The target is an HTH domain-containing protein from Lachnospiraceae, or possibly one domain of it.

Target sequence: MKGKKYFRVLYMYDQMKAGKVVVTTDAINMFDVDRRTIQRDLNEIRCYLADRKVLDGTVTDMVVYDKSKGGYILKEVA

Starting nanobody, numbered sequentially along its chain: QVQLQESGGGLVQAGGSLRLSCAASGNIFRIFYSGWYRQAPGKEREFVAGISSRGYTRYADSVKGRFTISRDNAKNTVYLQMNSLKPEDTAVYYCAVRAATPGTPYGAYEYWGQGTQVTVSS

Predicted structure:
């Protein structure tokens, strides 16, 4: 399942928004891209959330790596 | 780790100006957000100004038109230009950033400075 960037970014964001963990190796295999590409996609989500935090002031979430869950999650940060 | 150091605080008369700096040091991959917050004695810390990596800005209503946030990405430094200062601007000013550091996997965290005192006398 080789996806364009907009699909990969939206899909991973939707998964994390739904409370799911994005595991890098699963994303690599699902989208048929390399690790660096997945890391860039996750950083695009981080940029989006930072823009939203500034633009509307109510966004508190960050994309963080959770070691115990072995992947990326959305974490509410004060 | 990322360390933030605020500077530029001090004592100033009402109507005066100060420019705060917040220099980020350490192993920084990318800064996504930088912000200024303040806390006066006996009050809760409040948002003052923020800037995103794409340059969008937001200001608290109480400072809009008087304060300007800006940054220098080459220096990993964010600034707060404070004009037309009032006694009610007296507070400890903190900077905060959301940044990623290098590593596997890439982590992103929120980091805070230790604060710089701004005192505006009548």
């Amino acid at each position: 399942m080789k996806g364009k960037k907009y699909f990969r970014v939206l899909y991973m964001y939707d998964q994390m928004k739904a409370g799911k963990v994005v595991v890098t190796t699963d994303a690599i295999n699902m989208f048929d891209v390399d690790r660096r590409t997945i890391q860039r996609d996750l950083n695009e989500i981080r940029c989006y959330l930072a823009d939203r935090k500034v633009l509307d002031g109510t966004v508190t979430d960050m994309v963080v790596y959770d070691k115990s869950k072995g992947g990326y999650i959305l974490k509410e940060v004060a | 780790q990322v360390q933030l150091q605020e500077s530029g605080g001090g004592l100033v008369q009402a109507g005066g100006s100060l420019r705060l700096s917040c220099a980020a040091s350490g192993n920084i991959f990318r800064i996504f957000y930088s912000g200024w917050y303040r806390q006066a004695p006996g009050k809760e810390r409040e948002f003052v100004a923020g800037i995103s990596s794409r340059g969008y800005t937001r200001y608290a209503d109480s400072v809009k038109g008087r304060f300007t946030i800006s940054r220098d990405n080459a220096k990993n430094t964010v600034y707060l230009q404070m004009n037309s200062l009032k006694p009610e601007d007296t507070a400890v000013y903190y900077c905060a950033v959301r940044a990623a550091t290098p590593g596997t996997p890439y982590g992103a965290y929120e980091y805070w400075g230790q604060g710089t005192q701004v005192t505006v006398s009548s």

All structures here are model-generated, and every binding effect is predicted from them rather than measured.

The first mutant changes the starting nanobody from Y to R at position 56 (CDR2) and R to I at position 98 (CDR3). The short version: likely better binding. R98 holds a positive charge near the target's K53. Isoleucine removes that charge and gives up a hydrogen bond to the backbone of target D61, but still packs against K53 and M62 and adds V77. The binder's R56 keeps target D51 and L55 while losing V54, and its Y37, E110 and W112 pick up target A78. Relief of repulsion plausibly helps, though the substitutions are not tested separately. This mutant becomes the template, the design on which further substitutions are made.

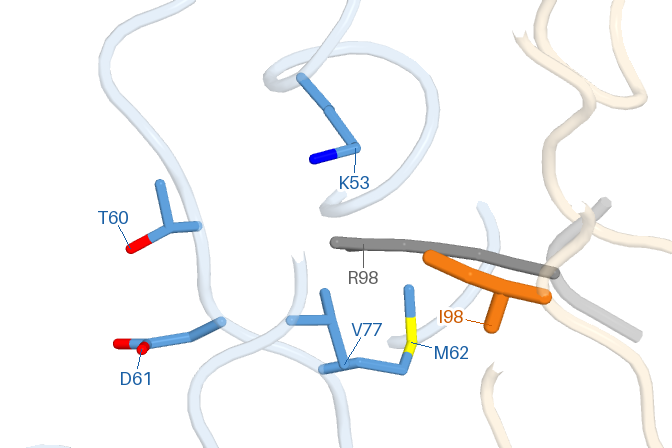
R to I at position 98, with the old side chain gray, the new one orange, and target residues including K53, M62 and V77 blue. Dashes in these pictures mark polar contacts in a single prediction; the text goes by what most predictions agree on, which may be fewer bonds.

For the mutant with R to Y at position 54 (CDR2) and A to I at position 108 (CDR3), predicted affinity declines. Arginine forms salt bridges with the target's E44 and D51, whereas tyrosine only rests against C47 and D51. Isoleucine reaches target M62 and V64, but the binder's Y106 loses its backbone hydrogen bond to target R46. Either substitution could be responsible, and neither is kept.

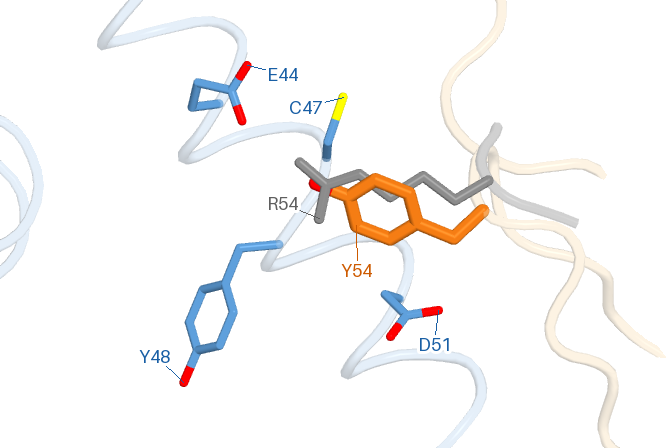
R to Y at position 54, with target E44, C47 and D51.

F to L at position 32 (CDR1), together with A to T at position 108, is computed to be unfavorable. Leucine trades the ring's contact with target C47 for M62. Threonine hydrogen-bonds to the target's R46 and V63 backbone, yet the binder's Y106 again loses its bond to R46. A branched side chain at 108 may unsettle the loop, offsetting its own new contacts. The template stays.

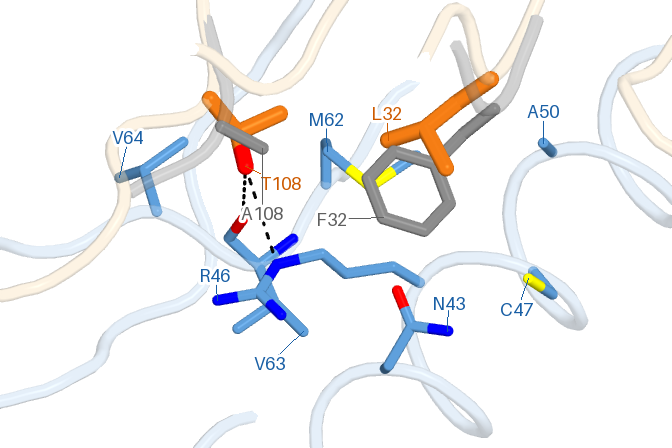
F to L at position 32 and A to T at position 108, with target R46, C47, M62 and V63.

The predicted outcome of Y to W at position 106 and E to F at position 110, both in CDR3, is a loss. Tryptophan adds packing on target Q39 and N43 and a backbone hydrogen bond to Y72. Phenylalanine still covers target V77 and A78, but its side chain cannot replace glutamate's hydrogen bond to the A78 backbone, and the binder's I98 slips off V77. These losses may outweigh the gains, and the pair is dropped.

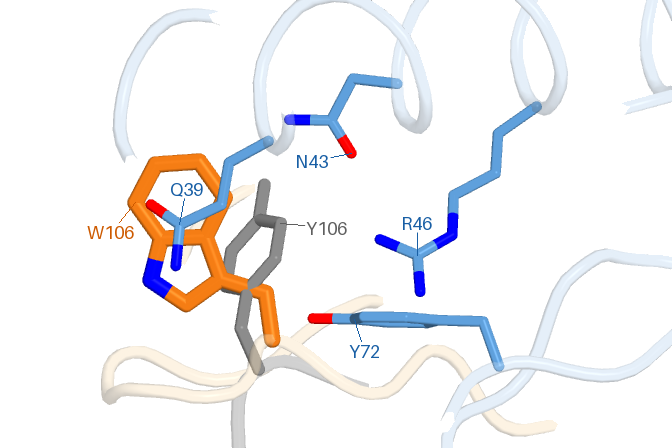
Y to W at position 106, with target Q39, N43, R46 and Y72.

The next mutant alters CDR3 with A to L at position 100, Y to D at 106, A to P at 108 and E to Y at 110. In short, binding is likely better. Tyrosine at 110 hydrogen-bonds to the target's K53, packs on V77 and pairs backbone to backbone with A78. Proline adds target M62 to alanine's contact with R46 and may stiffen the loop. The new L100 and D106 only graze the target, and the binder's G107 takes over the backbone bond to R46. Although the binder's R54 loses its salt bridge to target D51, the whole set enters the template, with no way to divide the credit.

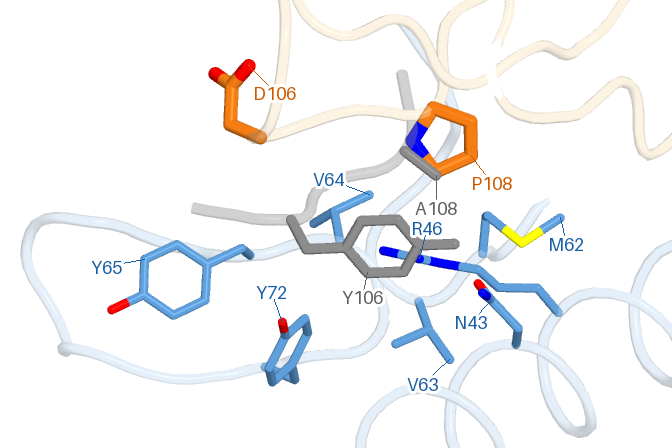
A to P at position 108 and Y to D at position 106, with target R46, M62, V64 and Y65.

With R to F at position 56 and G to T at position 107 (CDR3), modelled affinity improves. Phenylalanine touches the same target residues as arginine, D51 and L55, and its ring may suit the leucine better. Threonine supplies what glycine lacks, a side chain that packs on target V64 and hydrogen-bonds to the Y65 backbone. The backbone bond to target R46 passes to the binder's D106, and the binder's R54 regains its salt bridge to D51. Both substitutions join the template.

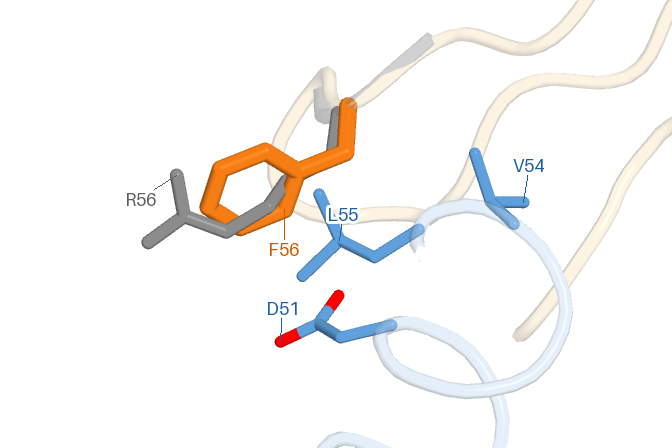
R to F at position 56, with target D51, V54 and L55.

T to L at position 101 (CDR3) with Y to E at position 110 is predicted to be unfavorable. Neither residue at 101 makes a lasting contact, which points toward 110. Glutamate might seem a natural partner for the target's K53, but it touches only A78, giving up tyrosine's bond to K53, packing on V77 and backbone pairing. The template is retained.

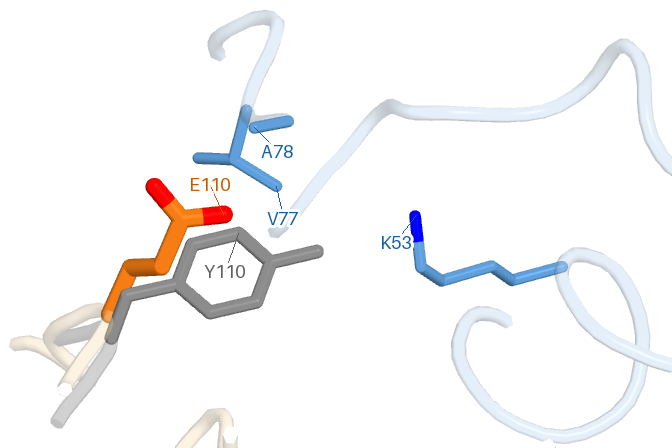
Y to E at position 110, with target K53, V77 and A78.

Combining T to D at position 107 with Y to E at position 110 brings a large predicted loss. Glutamate sheds the same contacts as before, while aspartate only brushes target R46 and V64 and loses the bond to the Y65 backbone. The steeper fall suggests that a charge is a poor replacement for threonine beside the nonpolar V64. Both are discarded.

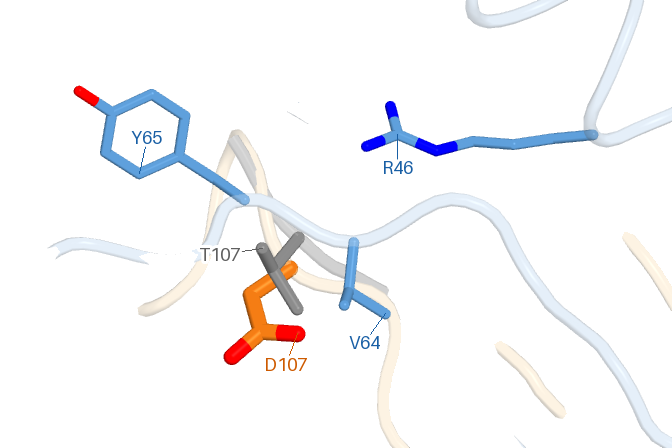
T to D at position 107, with target R46, V64 and Y65.

The short version for F to Y at position 56 with Y to E at position 110: likely worse binding. Tyrosine at 56 packs on target D51 and L55 just as phenylalanine does. Glutamate keeps the backbone pairing with target A78 this time but still misses K53 and V77. The template stands, and the recurring decline with E110 argues for tyrosine there, although that substitution never appears alone.

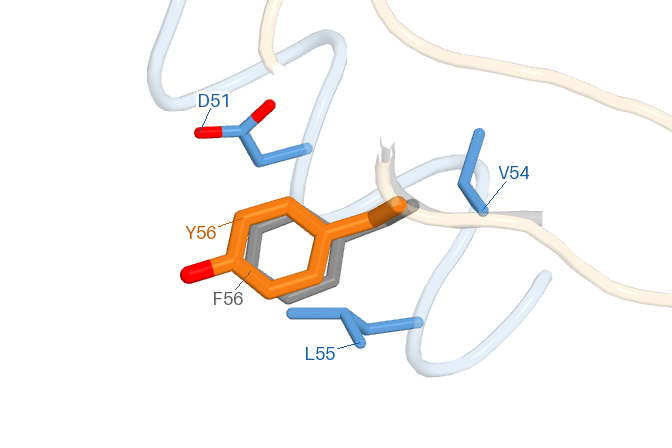
F to Y at position 56, with target D51, V54 and L55.

For F to L at position 56, D to F at 106, Y to L at 109 (CDR3) and Y to R at 110, computed affinity falls. The new L56 adds target V54, and F106 adds backbone pairing with target Y65. However, L109 leaves target A78, and R110 replaces all of tyrosine's contacts with a positive charge near target K53. That repulsion is a plausible cause, and the set is not adopted.

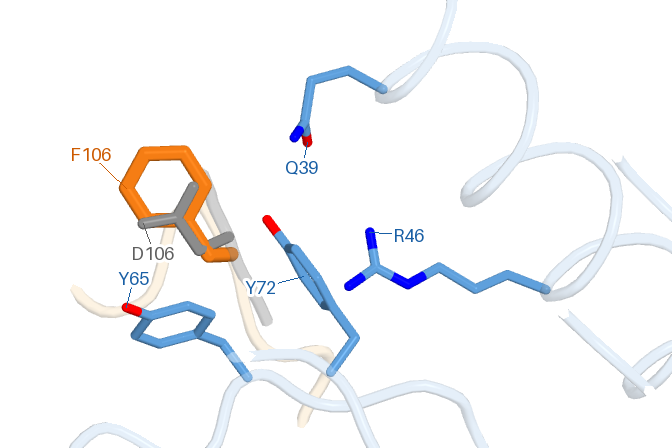
D to F at position 106, with target R46, Y65 and Y72.

Another mutant carries Y to R at position 33 (CDR1), G to D at 50 and T to G at 57 (both CDR2), and L to M at 100. The prediction is strongly unfavorable. No reliable bound arrangement emerges, so only the old contacts offer clues. The binder's Y33 lies against target K53 and V54, and its G50 just reaches V54. Arginine could repel the lysine, and aspartate could put a charge against the valine. Nothing is carried forward.

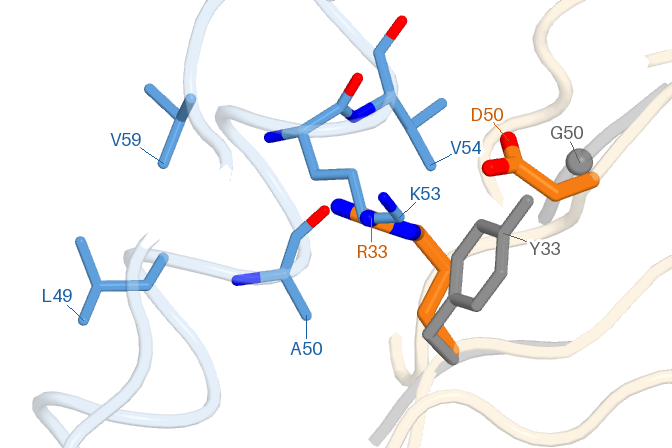
Y to R at position 33 and G to D at position 50, laid onto the template's pose, with target K53 and V54.

The predicted outcome of F to Y at position 32 with R to N at position 54 is essentially no change. Tyrosine keeps the ring against target R46 and C47 and hydrogen-bonds to N43. Asparagine gives up the salt bridges to target E44 and D51 but hydrogen-bonds to D51. Either both substitutions are tolerated or their effects cancel, so those salt bridges do not seem indispensable. The template stays as it is.

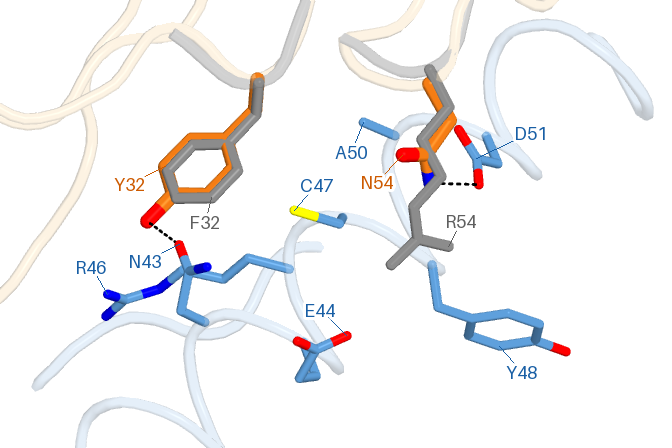
F to Y at position 32 and R to N at position 54, with target N43, E44, C47 and D51.

For F to N at position 32 and P to R at position 108, the verdict is likely much worse binding. Small, polar asparagine only skims target N43, R46 and C47, where the ring packs. Arginine finds no stable contact, perhaps because proline's place is beside the target's positive R46. The binder's D106, T107 and Y110 also lose hydrogen bonds, suggesting a wider disturbance of CDR3. The pair is set aside.

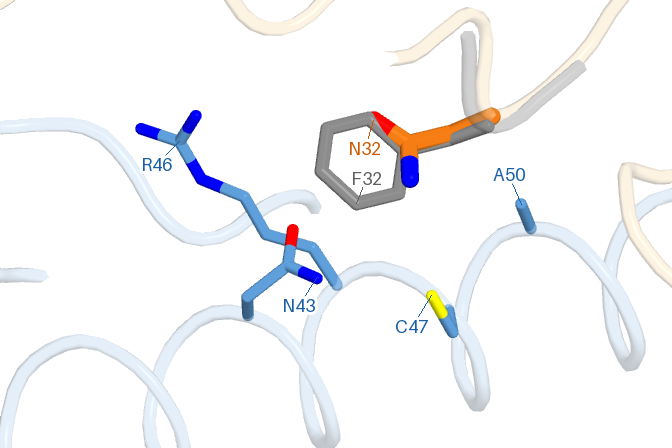
F to N at position 32, with target N43, R46 and C47.

With Y to F at position 33 and I to L at position 98, expected affinity declines. Phenylalanine keeps target V54 but loses K53. Leucine also leaves K53 and makes only glancing contact with target M62 and V77. Both changes are conservative, yet the hydroxyl, the branching or both apparently matter for fitting around this lysine. Neither is kept.

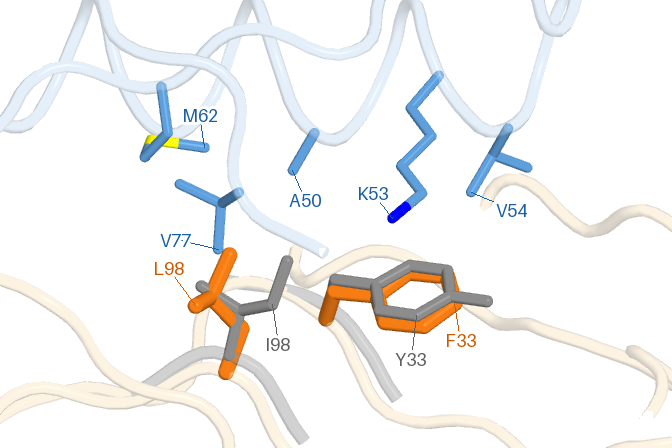
Y to F at position 33 and I to L at position 98, with target K53, V54, M62 and V77.

F to V at position 32, G to M at 50, S to D at 52 (CDR2) and Y to G at 109 are together computed to be strongly unfavorable. The complex cannot be placed with confidence. In the template, the binder's S52 hydrogen-bonds to target D51, so aspartate there would probably set acid against acid. The rings that contact target C47 and A78 also disappear, leaving several possible causes. The template is unchanged.

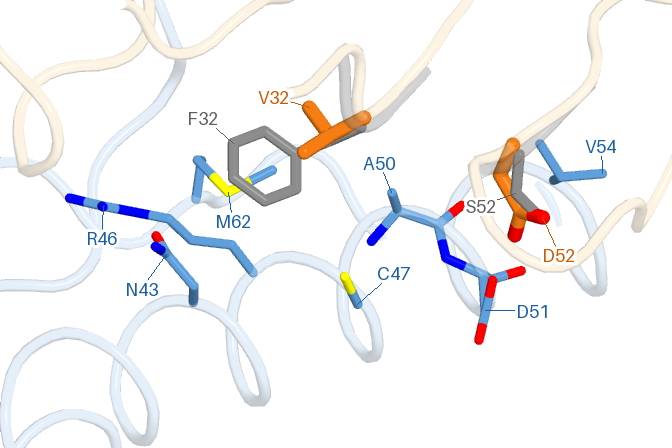
F to V at position 32 and S to D at position 52, laid onto the template's pose, with target R46, C47 and D51.

The predicted result of F to S at position 32 plus, in CDR2, G to Y at 50, I to V at 51 and S to D at 53 is a large loss. Again there is no dependable bound structure. Serine cannot cover target N43, R46 and C47 as the ring does, and tyrosine may crowd target V54, which glycine only grazes. These remain inferences, and the mutant is dropped.

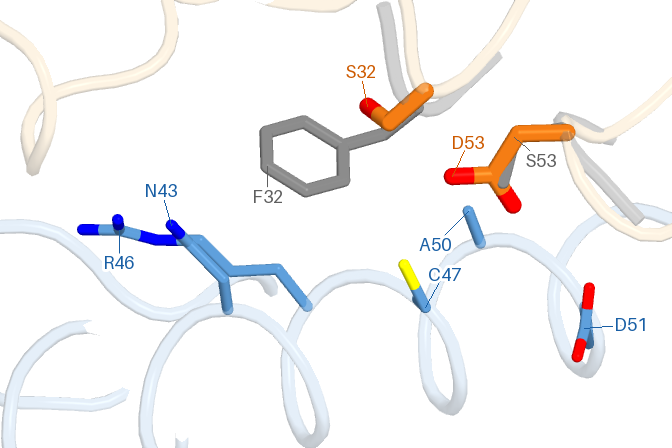
F to S at position 32 and S to D at position 53, laid onto the template's pose, with target N43, R46, C47 and D51.

The short version for F to Y at position 32, F to K at 56, R to S at 58 (CDR2) and P to G at 108: likely worse binding. Tyrosine again hydrogen-bonds to target N43, and serine bonds to the target's V54 backbone. But lysine leaves target L55, and glycine loses proline's packing on R46 and M62. The binder's D106 also loses its bond to R46 and sits near the target's like-charged D66, consistent with a shifted loop. The template holds.

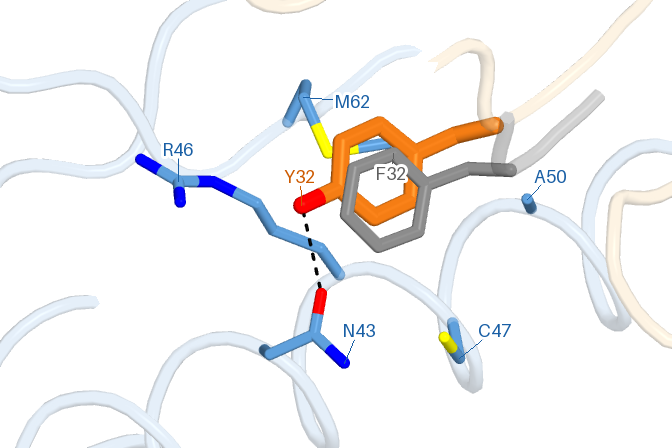
F to Y at position 32, with target N43, R46 and C47.

For R to I at position 58 with Y to M at position 109, predicted affinity drops. Isoleucine keeps target V54 but no longer reaches G57, and methionine only brushes target V77 and A78, where tyrosine packs on A78. Gains at the binder's F56 and D106 apparently fail to compensate, and neither substitution is kept.

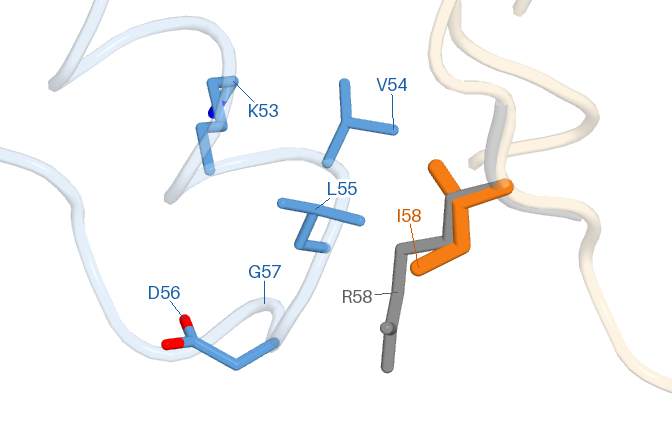
R to I at position 58, with target V54, L55 and G57.

The best design overall is therefore the template completed by R to F at position 56 and G to T at 107. Relative to the start, it carries F56, I98, L100, D106, T107, P108 and Y110. Its interface is modelled with confidence, and it is predicted to bind far better.

Final sequence: QVQLQESGGGLVQAGGSLRLSCAASGNIFRIFYSGWYRQAPGKEREFVAGISSRGFTRYADSVKGRFTISRDNAKNTVYLQMNSLKPEDTAVYYCAVIALTPGTPDTPYYYWGQGTQVTVSS

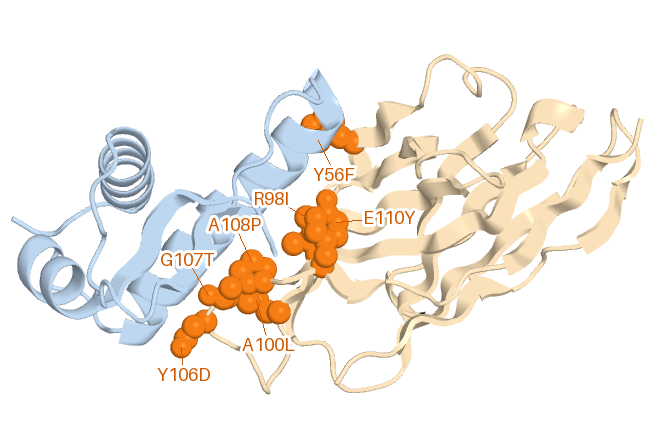
The whole final complex, with the target pale blue, the binder pale orange and the side chains that differ from the start as orange spheres.

Along the target's helical face, the predictions favor an aromatic ring at binder position 32 over target N43, R46 and C47, and tyrosine at 33 against target K53 and V54. In CDR2, they favor hydrogen-bond donors at 52 and 54 for target D51, phenylalanine at 56 against target L55, and the long arginine at 58 reaching target V54 and G57.

In CDR3, they favor isoleucine at 98 and tyrosine at 110 beside target K53 and V77, with tyrosine at 109 on target A78. Threonine at 107 suits target V64 and the Y65 backbone, proline at 108 fits against target R46 and M62, and the loop's backbone should keep a hydrogen bond to R46.

Most substitutions come in groups, so the cautions are inferences too. The predictions disfavor positive charge near target K53 or R46, acidic residues at binder positions 52, 107 and 110, loss of the ring at 32, and replacing the glycine at 50. Added contacts do not reliably improve predicted binding when they come at the cost of established ones.